Mutations in a minibinder against a HepT-like protein from Ignavibacteria

The binder covered a largely helical surface of the target, a HepT-like domain-containing protein from Ignavibacteria, where phenylalanine, leucine and isoleucine side chains lay among acidic and polar groups. The starting design was a 67-residue minibinder that met this surface with its second and third helices and a short terminal loop.

Target sequence: MHNQRYLQEVALELENLTFLIQELQKIIDAQELNEPDIVLKTATSSFMAQYYTGIENILKRISKYFSIPLPKSDSWHFELFSFFCNPPHSHLPILFTDDIKNEINELRKFRHRFHHGYSFTLEWDELLIGAKTVIDTFKPFSQNVNSFLQKSIKINS

Starting design: SSSSAIDEAILDEAEERVDRLLESADKDDGYWFNAKILRQALQHAKKSKSDRYVRIVLALVRIFLRP

Predicted starting complex, target first:
């Protein structure tokens, strides 16, 4: 059994997201950025996209541990997201509680647009709203993941 | 200064890692598009000579290249 490996991999992704949040917060706190250049727009949009990628990596690792196959349809990103909503798929935890579900789903849609090049024309105002969403959703999300991991440790010890 | 020289070596290594991804990735893939964006950001940060922009872009590359 590789319970410890899966727990360590999820914890590592949370640490990577914590680092991402710290870097994004520094950009927002600068407040000098009313008219940012291409570097700051690119960085902000890239951090937003990578935030959801990190969330999705956590979802995949949890699904794999419970032997739940990843969705295979053209909408598989949304289906995987839905597995962790209320009601959850099978035995999966509810990670997207009502306080963060809609906000994180918007970040999933943003990542899709980013990967297809549509994010380059976003105004800074829109990017700042998204960056705030990233920062505001991380603590509740990480608490939901950590609560589940603590339950997993107790069950398997 | 010595800290600028260290940052340039780190930037060069990051650029090489991103270039390898661009050579291996499918151009229709969002992963390739993301790597291209990061490469452009690296080039702009180097030209800017801004320690802040360099550190921001290095943070992006670190996150992008995570396993």
């Amino acid at each position: 059994m590789h319970n410890q490996r899966y727990l360590q991999e999820v914890a590592l992704e949370l640490e990577n997201l914590t680092f991402l949040i710290q870097e994004l917060q520094k950009i927002i706190d600068a407040q000098e950025l009313n008219e940012p250049d291409i570097v700051l727009k690119t960085a902000t949009s890239s951090f937003m996209a990578q935030y959801y990628t990190g969330i999705e990596n956590i979802l995949k690792r949890i699904s794999k541990y419970f032997s739940i196959p990843l969705p295979k349809s053209d909408s598989w990103h949304f289906e995987l997201f839905s597995f962790f909503c209320n009601p959850p798929h099978s035995h999966l935890p509810i990670l997207f509680t009502d306080d963060i579900k809609n906000e994180i789903n918007e970040l999933r849609k943003f990542r899709h647009r980013f990967h297809h090049g549509y994010s380059f024309t976003l105004e800074w105002d829109e990017l700042l709203i998204g960056a705030k969403t990233v920062i505001d959703t991380f603590k509740p999300f990480s608490q939901n993941v950590n609560s589940f991991l603590q339950k997993s440790i107790k069950i398997n010890s | 200064s010595s800290s600028s020289a260290i940052d340039e070596a780190i930037l060069d290594e990051a650029e090489e890692r991103v270039d390898r991804l661009l050579e291996s990735a499918d151009k229709d893939d969002g992963y390739w598009f993301n790597a291209k964006i990061l490469r452009q950001a690296l080039q702009h940060a180097k030209k800017s000579k801004s320690d802040r922009y360099v550190r921001i872009v290095l943070a992006l590359v670190r996150i992008f290249l995570r396993p």

All structures were modeled, and every statement about binding is a prediction drawn from the modeled interface, with nothing measured. Each trial made one mutation in the binder and was compared with the current lead, initially the starting design.

In trial 1, p.Arg52Glu was predicted to be tolerated, with binding about unchanged. Arg52, in the binder's third helix, had only grazed target Ile27, Ala30 and Leu40, and the glutamate grazed Ala30 alone. Binder Arg55 gained a salt bridge to target Glu23, without a net benefit. The position seemed peripheral enough to accept a charge reversal, but the mutation was not kept.

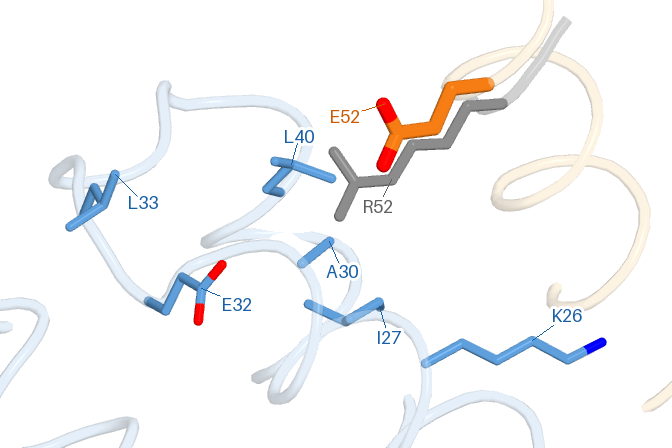
The p.Arg52Glu site near target Ile27, Ala30 and Leu40, with the old side chain in gray, the new one in orange and target residues in blue. Throughout, dashed lines are the polar contacts of just the one model drawn; only those that persist from model to model count as bonds in the text.

Trial 2 tested p.Arg66Tyr, which was predicted to be severely damaging. In the binder's terminal loop, Arg66 had packed against target Glu13 and Asn16, formed a salt bridge with Glu13 and hydrogen-bonded to Gln50. The tyrosine variant could not be placed on the target with confidence. A rigid, neutral ring would be a poor substitute for a flexible chain ending in a positive charge.

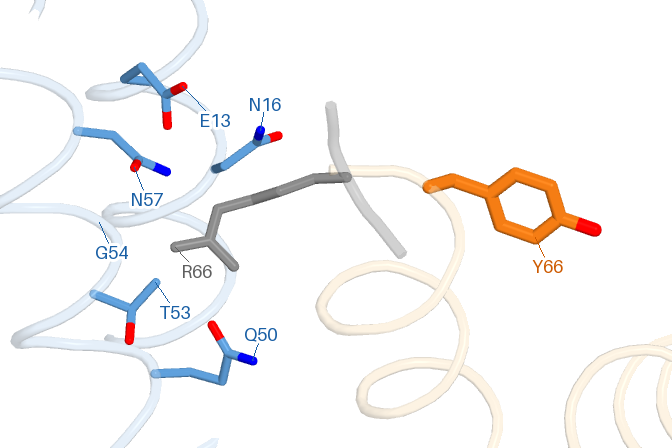
The p.Arg66Tyr site with target Glu13, Asn16 and Gln50.

With p.Arg66Gly in trial 3, predicted binding was again far weaker. Glycine removed the side chain that had linked target Glu13 and Gln50, and no reliable complex emerged. Excess bulk therefore seemed unlikely to be the whole problem at this position.

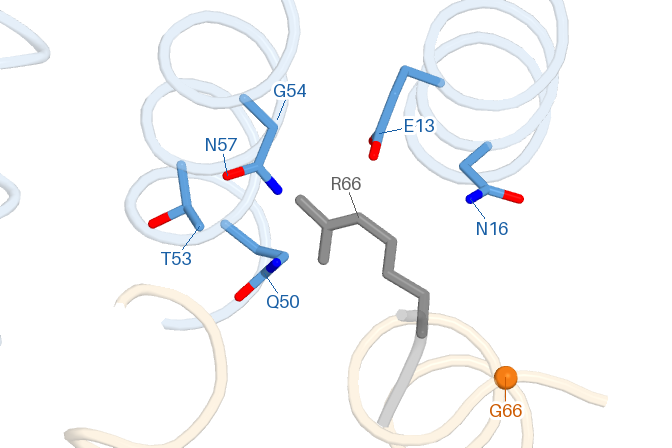
Close-up of p.Arg66Gly near target Glu13, Asn16 and Gln50.

Trial 4 introduced p.Tyr53Trp and gave a much poorer predicted binder. Tyr53, in the binder's third helix, had rested on target Asp37, Val39 and Leu40 and hydrogen-bonded to Asp37. The tryptophan variant had no dependable binding mode. Its larger ring may have fitted badly, and it lacked the hydroxyl that suits a neighboring carboxylate.

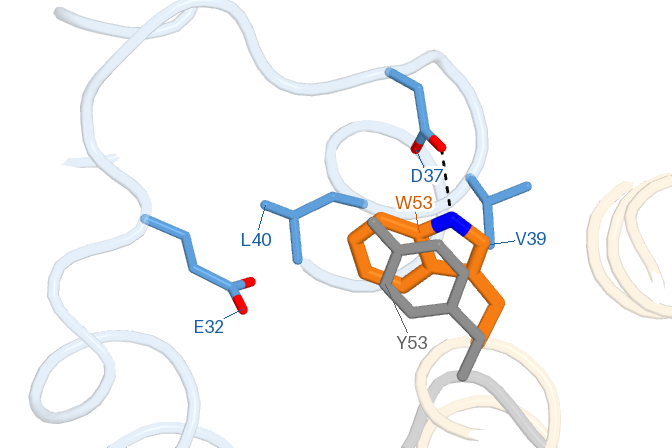
Position 53 in p.Tyr53Trp, beside target Asp37, Val39 and Leu40.

In trial 5, p.Arg66Met was predicted to be highly damaging, and its placement was uncertain. Methionine retains much of arginine's length and flexibility, but cannot reproduce the salt bridge to target Glu13 and is a poor hydrogen-bonding partner for Gln50. This suggested that arginine's charged tip mattered beyond the packing of its chain.

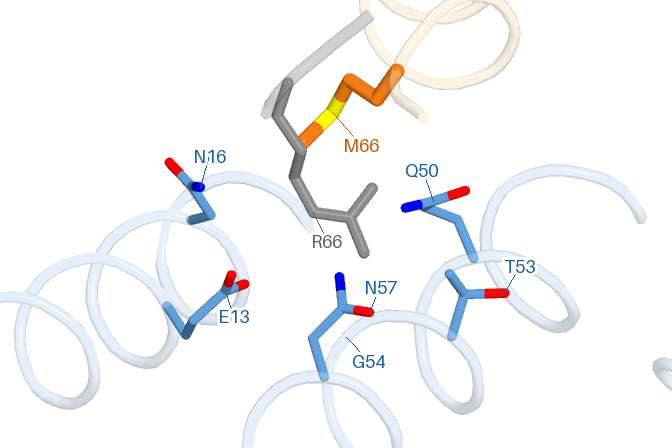
The p.Arg66Met mutation with target Glu13, Asn16 and Gln50.

Trial 6 tested p.Leu60Ala, which was predicted to be advantageous. Leu60, in the binder's third helix, had packed against target Ala43, Ser46 and Phe47. Alanine retained the Phe47 contact and made a backbone hydrogen bond to target Gln50 as the binder shifted, suggesting that the smaller side chain let the helix settle differently.

The shift brought new hydrogen bonds from binder Asp28 and Tyr31 to target His77 and Asn57, respectively, and put binder Phe33 against target Arg111. It cost the packing of binder Ile37 on target Phe120, along with the hydrogen bonds from binder Tyr53 to target Asp37 and from binder Arg66 to target Gln50. The Ala60 design became the current lead.

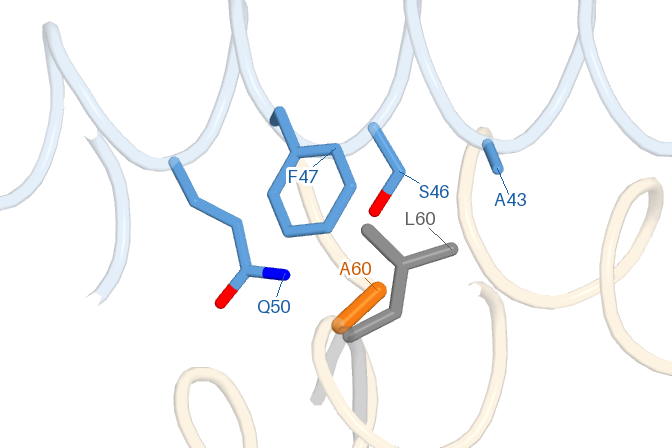
The p.Leu60Ala site facing target Ala43, Ser46, Phe47 and Gln50.

Predicted binding fell sharply with p.Arg66His in trial 7. In the current lead, binder Arg66 merely packed against target Asn16, yet the histidine variant yielded no trustworthy complex. That contact alone did not explain so large a loss, although a short, mostly neutral ring would offer less reach and less attraction to an acidic surface.

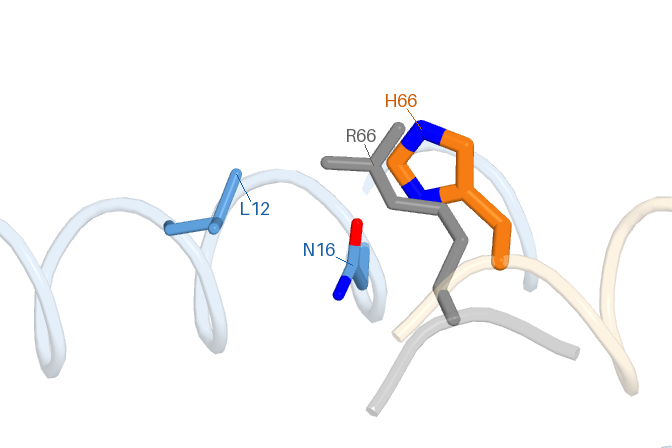
Close-up of p.Arg66His with target Leu12 and Asn16.

Trial 8 introduced p.Ile63Val and produced a better predicted binder. Ile63, in the binder's third helix, had packed against target Phe19, Leu20, Phe47 and Gln50. Valine, shorter by one carbon, kept all of these partners and added a backbone hydrogen bond to target Asn16. A slightly smaller branched side chain apparently filled this mostly hydrophobic site while allowing the backbone a better approach.

The binder moved again, giving up the newly acquired contacts with target His77, Asn57 and Arg111. Binder Phe33 now packed on target Gly117, and binder Asn34 hydrogen-bonded to target Ser46 and Gln50, so some of the gain may have arisen away from the mutation. The design carrying both Ala60 and Val63 became the current lead.

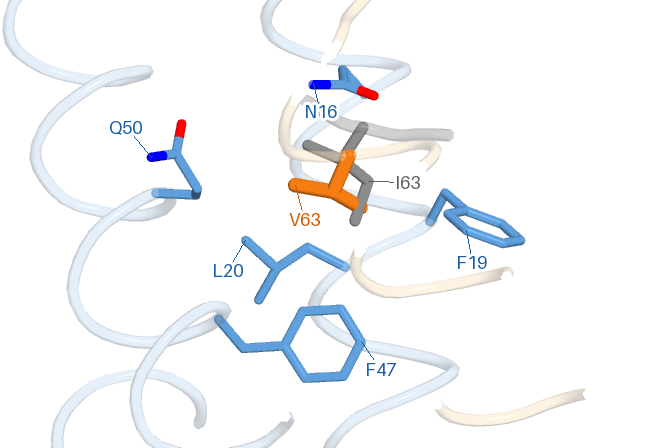
The p.Ile63Val mutation among target Asn16, Phe19, Leu20, Phe47 and Gln50.

In trial 9, p.Pro67Gln weakened predicted binding. The binder's terminal proline had packed on target Leu12, whereas glutamine lay against Gln50 and Thr53. Binder Arg66 lost its packing and salt bridge with target Glu13, and binder Asn34 lost its hydrogen bond to Gln50. Proline's constrained backbone may have helped to orient the neighboring arginine.

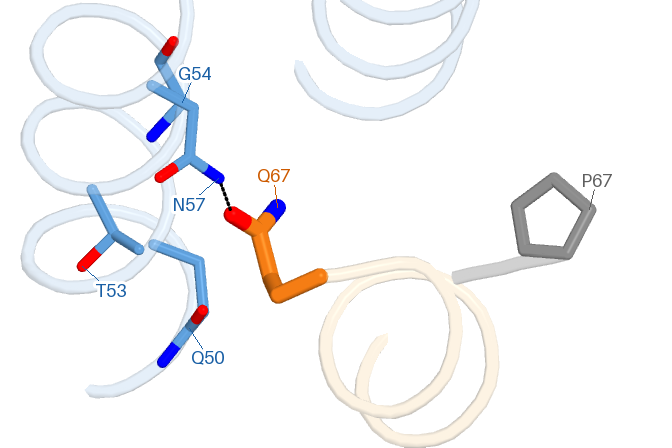
The p.Pro67Gln site near target Gln50 and Thr53, with the old binder laid onto the new pose.

Trial 10 examined p.Phe64Tyr, which was predicted to be strongly damaging. Phe64, in the binder's third helix, had packed against target Gln50, and the variant could not be docked convincingly. The added hydroxyl may have lacked room or a hydrogen-bonding partner, but the original contact did not establish a cause.

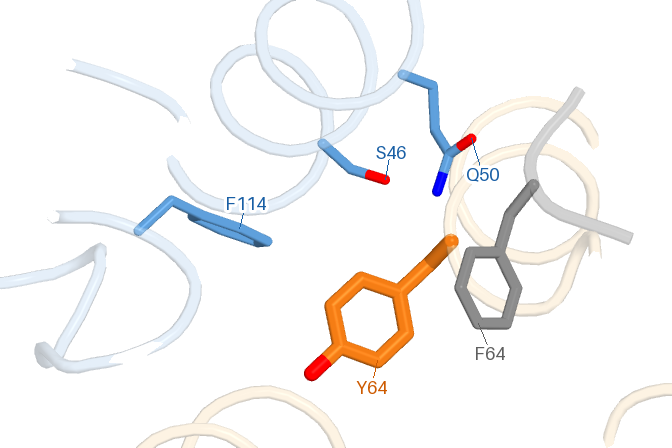
Position 64 in p.Phe64Tyr, with target Ser46, Gln50 and Phe114.

The p.Arg66Asn variant of trial 11 was a far poorer predicted binder. In the current lead, binder Arg66 packed and formed a salt bridge with target Glu13, and hydrogen-bonded to both the side chain and the backbone of Gln50. Asparagine gave no credible bound arrangement. Although polar, it is uncharged and was probably too short to span these partners.

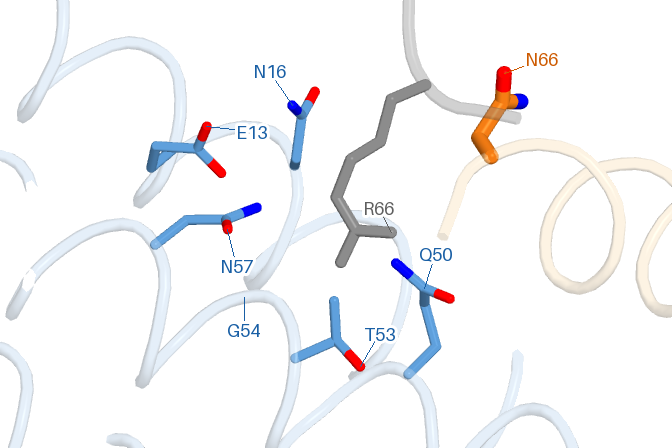
The p.Arg66Asn site with target Glu13, Asn16 and Gln50.

In trial 12, p.Ile56Leu made predicted binding much weaker. Ile56, in the binder's third helix, had packed on target Ile27 and Leu40; leucine kept Ile27 but exchanged Leu40 for Ala43. The binder shifted, pulling its Phe33 off target Phe114 and Gly117 and breaking the hydrogen bond from its Asn34 to target Ser46. New hydrogen bonds to target Asn16, Gln50 and Thr53 did not compensate. Because the two residues are isomers, the position of the branch probably mattered more than volume.

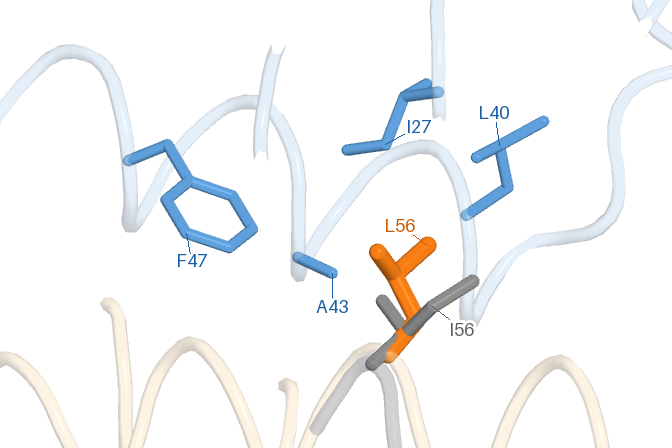
Close-up of p.Ile56Leu against target Ile27, Leu40, Ala43 and Phe47.

Trial 13 tested p.Ala59Val, with a large loss in predicted binding. Ala59, also in the binder's third helix, had sat against target Phe19 and Glu23. Valine touched Glu23 and Phe47 instead, and the binder was displaced. Its Asp28 gained contacts with target Trp76 and His77, but its Phe33 and Asn34 lost the same interactions as in trial 12. The extra methyl groups seemed too bulky for this close approach.

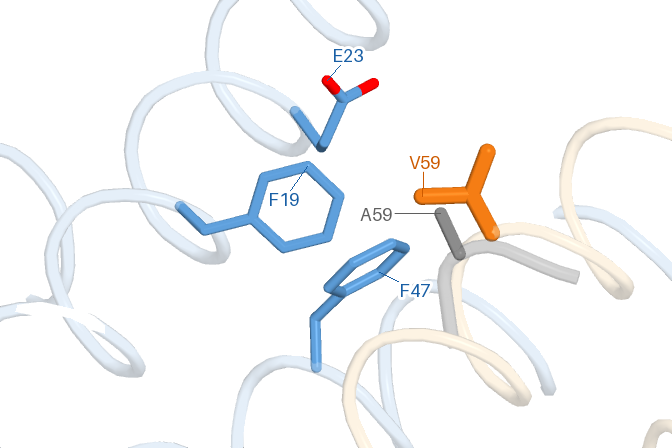
The p.Ala59Val mutation beside target Phe19, Glu23 and Phe47.

In trial 14, p.Leu38Lys was predicted to be severely damaging. Leu38, in the binder's second helix, had packed against target Ser46, and the lysine variant found no well-supported position on the target. A charge here may have been costly to bury, or may have disturbed the packing of the binder's own helices.

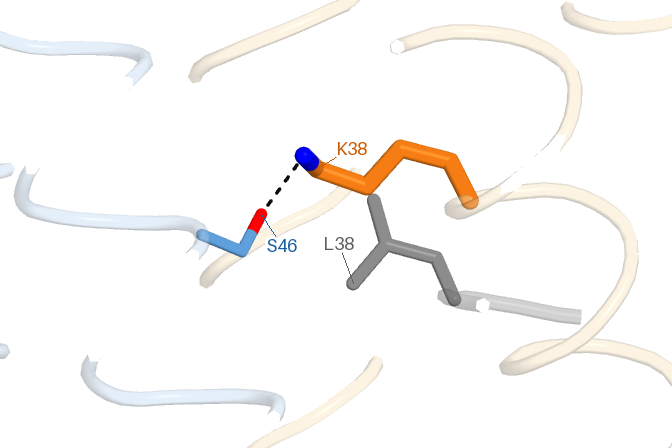
The p.Leu38Lys site with target Ser46.

Trial 15 introduced p.Gly30Tyr and gave a poorer predicted binder. Gly30, in the binder's second helix, had made only marginal contact with target His115. Tyrosine packed against that histidine, but the hydrogen bond between binder Asn34 and target Gln50 disappeared. The added aromatic contact apparently did not repay the disturbance one helical turn away.

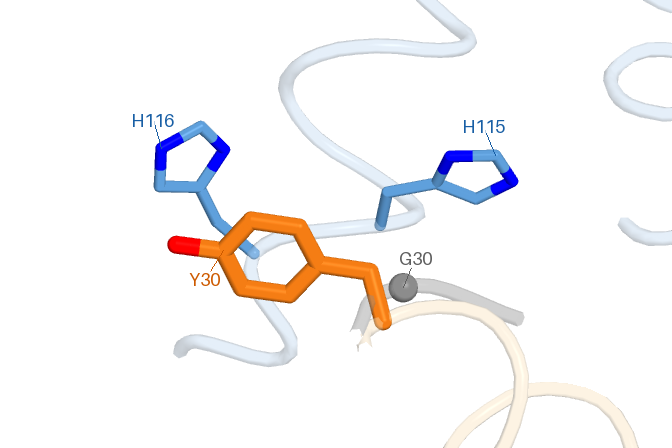
Position 30 in p.Gly30Tyr, near target His115 and His116.

With p.Arg66Gln in trial 16, predicted binding was far weaker. Glutamine packed on target Asn16 but reproduced none of arginine's interactions with Glu13 and Gln50. The binder shifted toward target Trp76, His77 and Asn57, while its Asn34 lost the hydrogen bonds to Ser46 and Gln50 and its Phe33 left Gly117. Like the other replacements at position 66, this one suggested a need for both reach and positive charge.

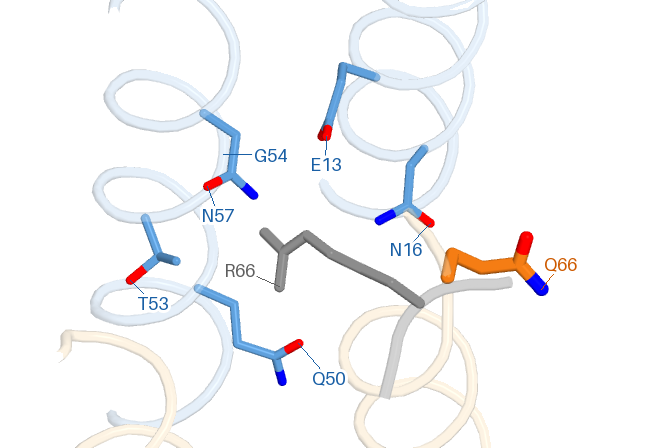
The p.Arg66Gln mutation with target Glu13, Asn16 and Gln50.

Trial 17 tested p.Arg62Leu, which was predicted to be highly damaging. Arg62, in the binder's third helix, had packed on target Phe19, and the leucine variant could not be positioned reliably. Arginine can lie along an aromatic ring while keeping its charge exposed to water, and leucine may have lacked the necessary reach or polarity.

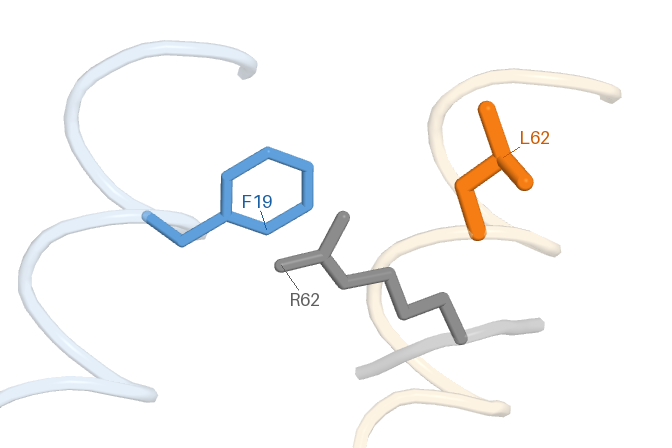
Close-up of p.Arg62Leu with target Phe19.

The best design overall was the lead from trial 8, carrying p.Leu60Ala and p.Ile63Val. It was a far better predicted binder than the starting design, and its interface was modeled with confidence.

Final design: SSSSAIDEAILDEAEERVDRLLESADKDDGYWFNAKILRQALQHAKKSKSDRYVRIVLAAVRVFLRP

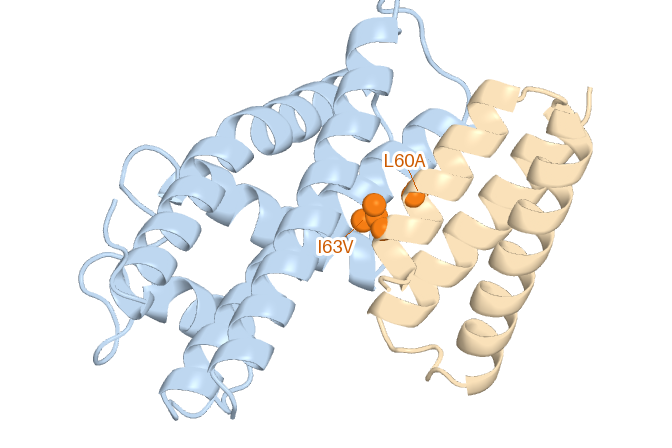
The whole final complex, with the target in pale blue, the binder in pale orange and the side chains that differ from the start as orange spheres.

For this target, the predictions favored compact hydrophobic side chains where the binder's third helix crossed target Phe19, Leu20 and Phe47: alanine at binder positions 59 and 60 and valine at 63. They also favored retaining binder Ile56 against target Ile27 and Leu40, Tyr53 against Asp37, Val39 and Leu40, Arg62 on Phe19, and Phe64 on Gln50. In the terminal loop, they consistently preferred the long, charged Arg66 bridging target Glu13 and Gln50, with Pro67 beside it.

In the second helix, the preferred model placed binder Phe33 on target Phe114, Gly117 and Phe120, Asn34 in hydrogen bonds with Ser46 and Gln50, and Leu38 on Ser46; Phe33 and Asn34 were never mutated, so their roles were inferred from contacts. The predictions disfavored added bulk at binder positions 30, 53, 59 and 64, altered branching at 56, lysine at 38, glutamine at 67, and every tested replacement of Arg62 or Arg66.